Fitting a minibinder to a TnsA endonuclease domain

A lone arginine supplied the only positive charge in this binding site, beside a greasy helix and an exposed strand edge. The target was a TnsA endonuclease N-terminal domain-containing protein from Pseudoalteromonas, and the binder had 66 residues. All structures here were computed, and each outcome was inferred from how a prediction rated the interface, with nothing measured.

Target: MSRKIGHTEVQYRKRIKEGRGTGEYQNYKPWLTAYDAPSDGRVHRVFGYKSKRTHHSLSDLDLSMFYLLEWRQDVLQVKEQFPLERNITIELAESTGIKYPSVRGIDQYLPSDFLVEITS

Starting binder: MIEIYIKLGDDKNEDVKISLLEEGIILIDPLANRDKVKTKEDILKFLKRFDEALDEIIKEVKEAEQ

Predicted structure:
Amino acid sequence: MSRKIGHTEVQYRKRIKEGRGTGEYQNYKPWLTAYDAPSDGRVHRVFGYKSKRTHHSLSDLDLSMFYLLEWRQDVLQVKEQFPLERNITIELAESTGIKYPSVRGIDQYLPSDFLVEITS
Amino acid sequence: MIEIYIKLGDDKNEDVKISLLEEGIILIDPLANRDKVKTKEDILKFLKRFDEALDEIIKEVKEAEQ
Repeated sequence: MSRKIGHTEVQYRKRIKEGRGTGEYQNYKPWLTAYDAPSDGRVHRVFGYKSKRTHHSLSDLDLSMFYLLEWRQDVLQVKEQFPLERNITIELAESTGIKYPSVRGIDQYLPSDFLVEITS
Repeated sequence: MIEIYIKLGDDKNEDVKISLLEEGIILIDPLANRDKVKTKEDILKFLKRFDEALDEIIKEVKEAEQ
């Protein structure tokens, strides 16, 4: 049985109302957290000094990327689990030949691993 | 638009895409099946390639600002 919070349109609207995917630095709230998405891999909660908040990594790969991003001096902000509009991710899946995940006819939100601000 | 594709292991498939969306904003997306085995060796190889890709993108951004 999945430990995930439900994937209904009501649940998605609730996440949007909670402000997930919005905010900067310590006020940024990721789309998925370690508590939302049980997975076959390990989940991690690690403090990030650039943002002054706890970050949520949903796999060892995500954690490894986070540490590298946190270490780099040219990275200003790391937003893990950044939501894109579903039409964008559906279009990407079609262009790459990947079947887009759907549960009971409801297309899923697939957040990016990271959205990253760098020095310019 | 700058896009860099990175393999997670030694196979031919790219597993992660790094995109420069606009000046100073990078998006990191999964491309392939995330259920692929991620051994320690695969992760270390990926991190080297990931770091190099970030260097390339930042160099391109700085060169474009000249």

The binder's third strand paired with the target's strand from Asp113 to Ile118. Its helix covered the target's Leu61, Met65, Leu68 and Leu69, and offered two aspartates to that arginine, Arg72.

The first mutant had aspartate in place of Asn13, proline in place of Glu23, arginine in place of Pro30 and leucine in place of Ile43. It was predicted to bind more tightly, and all four substitutions were carried forward. Pro30 had simply rested against the target's Asp113. Arg30 added a backbone hydrogen bond to it and reached the target's Leu61. Proline lacks a backbone NH, so removing it plausibly helped, though this was not tested alone.

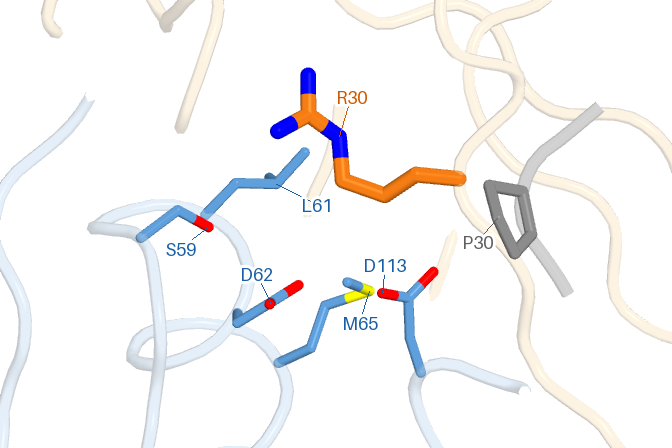
Arginine in place of Pro30 near the target's Leu61 and Asp113, with the old side chain gray, the new one orange and target residues blue. Each close-up shows one of several predicted models, with close polar atoms joined by dashes; a bond that most other predictions lack is treated as absent in the text.

Next came leucine in place of Asp29 and phenylalanine in place of Asp55. Predicted binding was weaker, and the mutant was dropped. Leu29 could not keep the hydrogen bond to the target's Ser112, and Phe55 only grazed the target's Arg72, where there had been a salt bridge.

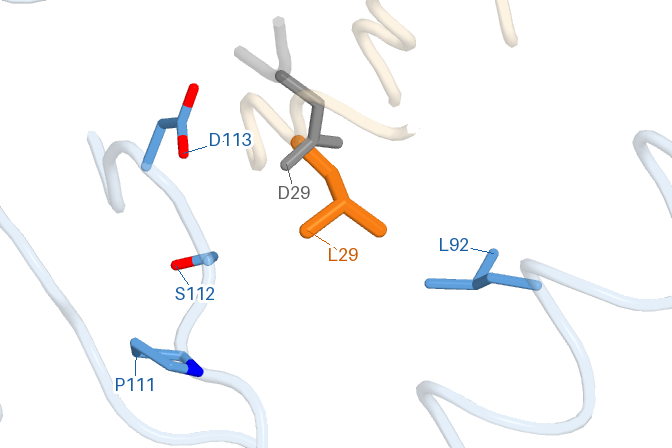
Leucine in place of Asp29, with the target's Ser112 and Asp113.

Another mutant had glutamate in place of Leu27, glycine in place of Asp51, serine in place of Asp55 and isoleucine in place of Val61. It was predicted to bind more weakly and was set aside. Glu27 traded contact with the target's Leu115 for a hydrogen bond to Ser112. Both salt bridges to the target's Arg72 vanished, and a hydrogen bond from Ser55 may have been poor compensation.

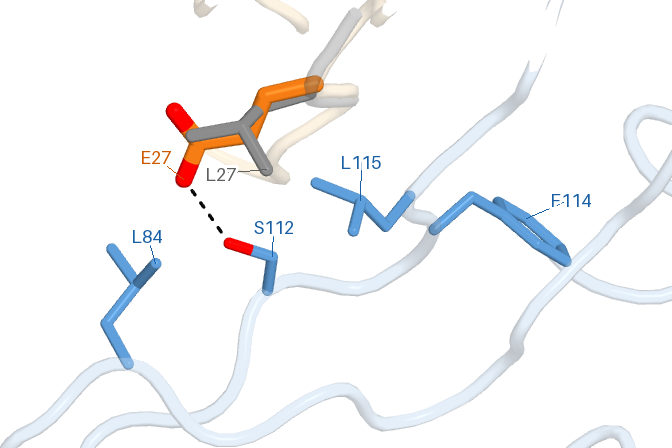
Glutamate in place of Leu27, among the target's Leu84, Ser112 and Leu115.

Isoleucine in place of both Leu8 and Leu43, glycine in place of Lys12 and lysine in place of Glu22 left predicted binding about the same, and were not kept. The isoleucines met the target much as the leucines had, and the other two positions made no lasting contact.

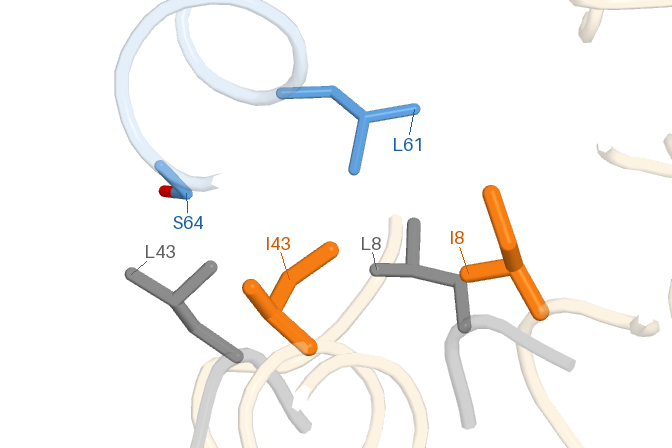
Isoleucine in place of Leu43 and Leu8, with the target's Leu61 and Ser64.

The following mutant had tyrosine in place of Ile25, phenylalanine in place of both Leu27 and Leu54, and leucine in place of Phe50. Predicted binding hardly moved, so the best design so far stood. Tyr25 and Phe27 kept their predecessors' partners. Leu50 lost the target's Leu68 and Leu69, while Phe54 newly reached its Val75, Val116 and Ile118, so loss and gain may have cancelled.

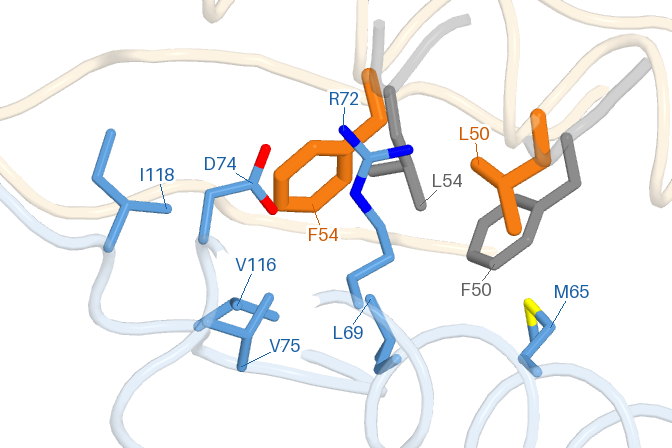
Phenylalanine in place of Leu54 and leucine in place of Phe50, near the target's Met65, Leu69 and Val116.

With alanine in place of Asp29 and glutamate in place of Asp51, predicted binding was essentially unchanged, and neither was kept. Position 29 lost its hydrogen bond to the target's Ser112, and position 51 its salt bridge to Arg72. Neither seemed indispensable, although shedding the repulsion between Asp29 and the target's Asp113 may have offset a cost.

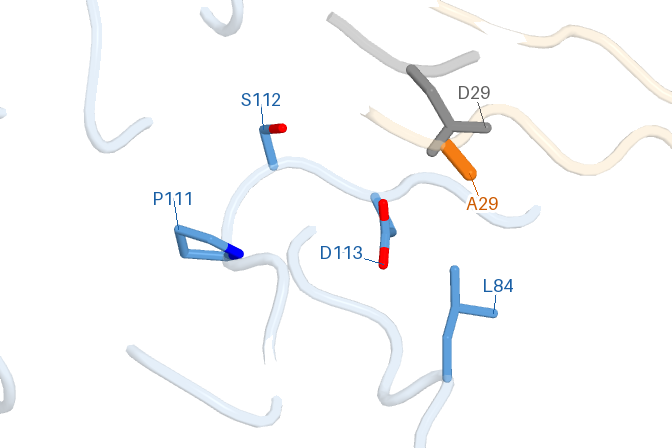
Alanine in place of Asp29, beside the target's Ser112 and Asp113.

Then came leucine in place of Ile28, phenylalanine in place of both Asp29 and Leu43, and glutamine in place of Phe46. This mutant was predicted to bind far more weakly and was discarded. Leu28 kept the strand pairing but lost the target's Leu69, and polar Gln46 lost its Met65. Both new phenylalanines gained contacts, which apparently could not make up for thinner cover over the target's greasy helix.

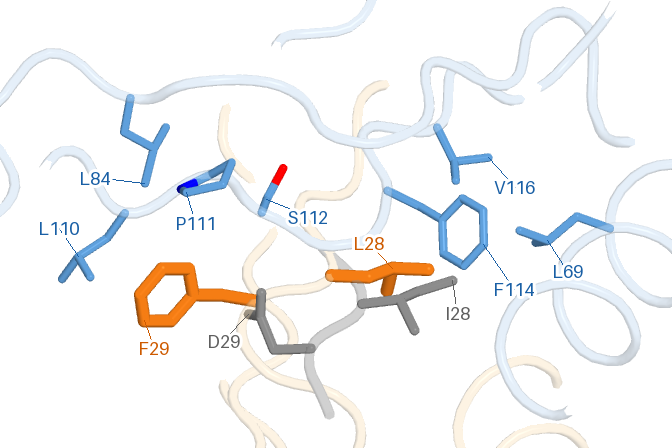
Leucine in place of Ile28 and phenylalanine in place of Asp29, with the target's Leu69, Leu84 and Phe114.

Asparagine in place of Arg30 and arginine in place of Glu65 made no real difference to predicted binding, and were left behind. Asn30 gave up the target's Leu61 but preserved the backbone hydrogen bond to Asp113, hinting that the backbone mattered more than the side chain here. Position 65 had scarcely met the target anyway.

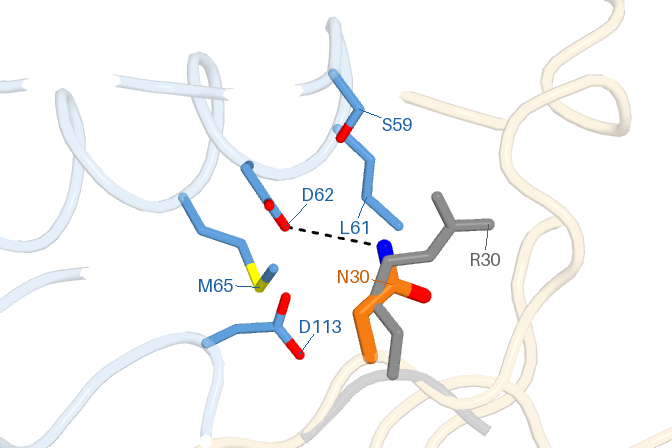
Asparagine in place of Arg30, near the target's Leu61 and Asp113.

The next mutant carried threonine in place of Ile28, tyrosine in place of Asp29, serine in place of Asp51 and glycine in place of Glu65. Far weaker binding was predicted, and it went no further. Thr28 hydrogen-bonded to the backbone of the target's Phe114, but no longer nestled against that residue or Leu69. A hydroxyl probably suited this oily spot poorly, though Tyr29 also lost the hydrogen bond to the target's Ser112, and Ser51 the salt bridge to Arg72.

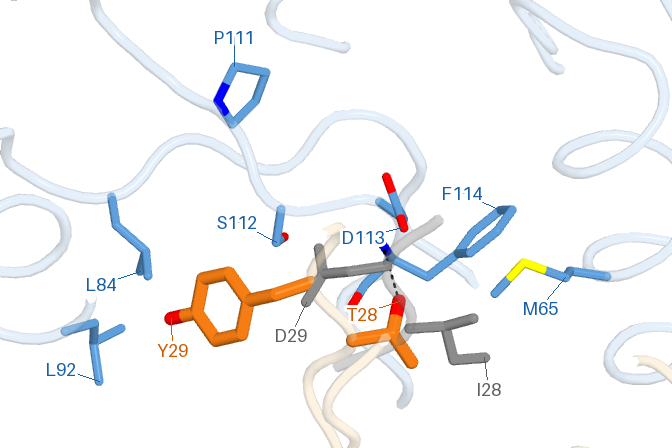
Threonine in place of Ile28 and tyrosine in place of Asp29, with the target's Leu92, Ser112 and Phe114.

A mutant with lysine in place of Gly24, alanine in place of Ile28, serine in place of Leu43 and glutamate in place of Leu54 was predicted to bind much more weakly, and was dropped. The model could not place it reliably, so its contacts were unknown. Ile28 and Leu54 had both touched the target's Leu69, and shrinking one while charging the other may have undone that hydrophobic cluster.

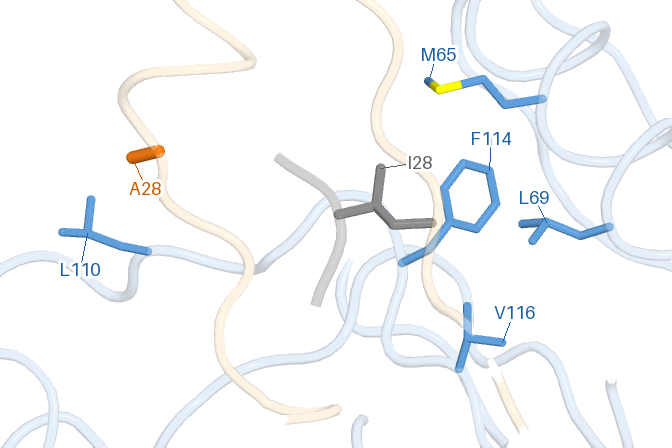
Alanine in place of Ile28, laid onto the earlier design's pose near the target's Leu69 and Phe114.

Phenylalanine in place of Ile2, proline in place of Lys12, leucine in place of Arg30 and isoleucine in place of Leu43 gave much the same predicted binding, and none was retained. Only position 30 had substantial contacts, and leucine reproduced them, including the backbone hydrogen bond to the target's Asp113. The positive charge there seemed unnecessary.

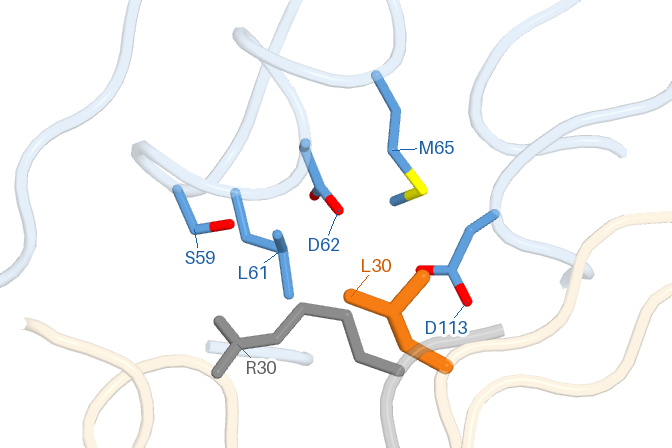
Leucine in place of Arg30, beside the target's Leu61 and Asp113.

With tryptophan in place of Leu8 and tyrosine in place of Phe46, the binder was predicted to bind more weakly, so the best design so far stayed. Trp8 lost the target's Leu61, and Tyr46 held Leu61 but lost Met65. Larger, somewhat more polar side chains apparently fitted this surface less well.

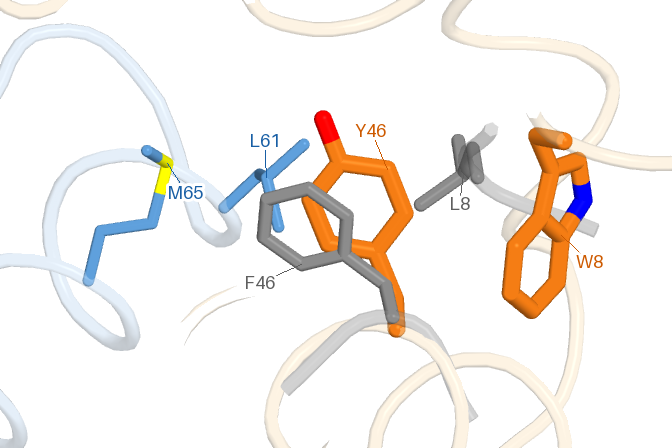
Tyrosine in place of Phe46 and tryptophan in place of Leu8, with the target's Leu61 and Met65.

Glycine in place of Glu14 and glutamate in place of Leu44 came next. This mutant was predicted to bind more tightly and became the best design so far. Neither position made steady contact before or after. The binder's Asp29 no longer sat close to the target's like-charged Asp113, but the contacts offered no direct explanation.

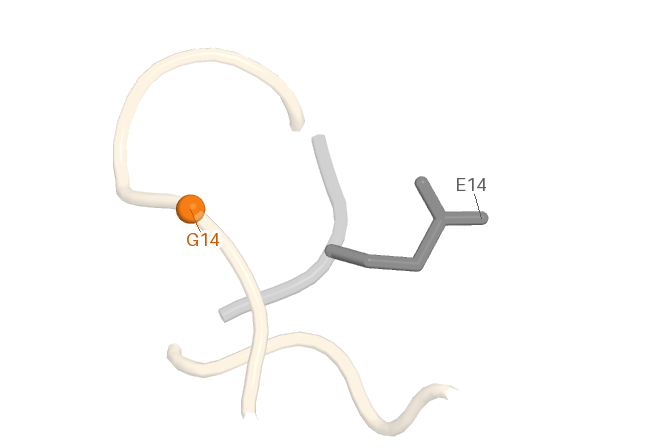
Glycine in place of Glu14, with the old binder laid onto the new pose and no target residue near enough to draw.

Valine in place of Leu27 and threonine in place of Glu65 led to tighter predicted binding, and both were carried forward. Leu27 had lain against the target's Leu84 and Leu115, whereas Val27 only brushed the target. Thr65 eased off the target's Ser120 as the binder's Val61 settled onto it. Valine favors strands and may have steadied this one, but the contacts did not account for the gain.

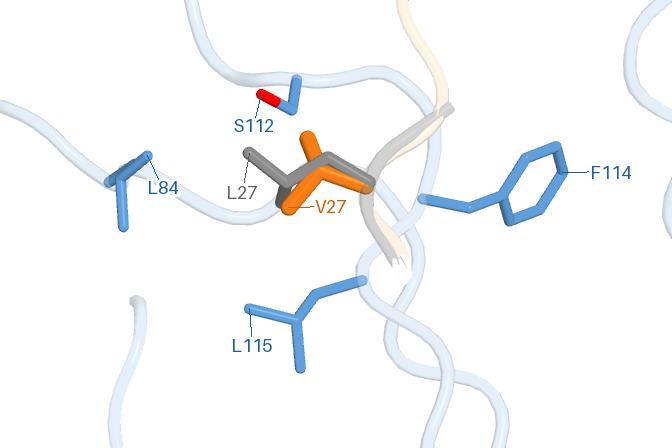
Valine in place of Leu27, near the target's Leu84, Phe114 and Leu115.

Glutamine in place of Ile25 and lysine in place of Leu54 gave a mutant predicted to bind far more weakly, and it was discarded. No trustworthy arrangement of the complex emerged. Ile25 had covered the target's Leu115 and Glu117, and Leu54 had lain along its Arg72. Both substitutions removed hydrophobic surface, and lysine may also have been repelled by the arginine.

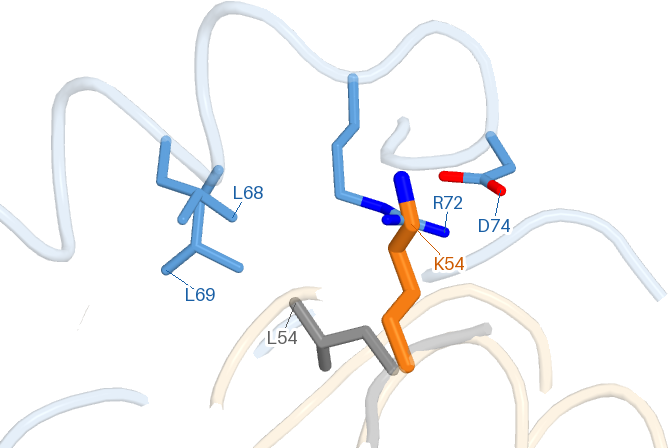
Lysine in place of Leu54, laid onto the earlier design's pose near the target's Leu69 and Arg72.

A further mutant had histidine in place of Val27, leucine in place of Lys36, serine in place of Asp51 and threonine in place of Val61. Predicted binding was much weaker, and it was not kept. His27 gained a hydrogen bond to the target's Ser112, but Ser51 lost Leu68 and the Arg72 salt bridge, and Thr61 left Ser120. Since glutamate at 51 had lost similar contacts without apparent harm, those losses alone seemed insufficient to explain the drop.

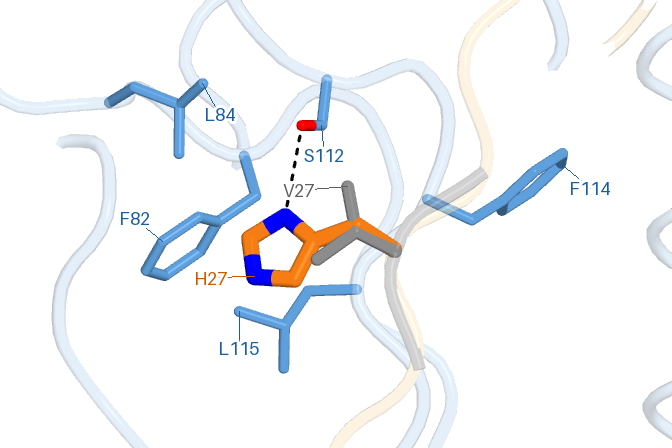
Histidine in place of Val27, among the target's Leu84, Ser112 and Leu115.

The best design overall was the mutant that introduced Val27 and Thr65, on top of Asp13, Gly14, Pro23, Arg30, Leu43 and Glu44. Its interface was confidently modelled, and it was predicted to bind far more tightly than the start.

Final binder: MIEIYIKLGDDKDGDVKISLLEPGIIVIDRLANRDKVKTKEDLEKFLKRFDEALDEIIKEVKEATQ

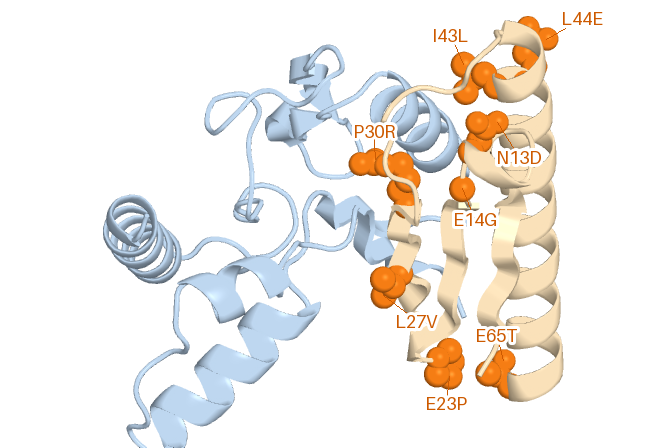
The final complex, with the target pale blue, the binder pale orange and side chains that differ from the start as orange spheres.

For this target, the predictions favored a strand pairing its backbone with the target's Asp113 to Ile118, through binder positions 24, 26, 28 and 30. Position 30 accepted varied side chains in place of proline. Hydrophobic residues carried much of the rest: isoleucine at 28 against the target's Leu69 and Phe114, leucine or isoleucine at 8 and phenylalanine at 46 over its Leu61, and Leu47 and Phe50 along its helix. Positions 25 and 54 tolerated aromatic rings, and valine suited 27. Near the target's Arg72, the predictions favored acidic residues at 51 and 55.

They disfavored mutants that replaced Ile28 or Phe46, put polar groups at 25, 27 or 54, or added bulk at 29. Because substitutions always came in groups, these remained patterns across mutants, with no single residue's effect isolated.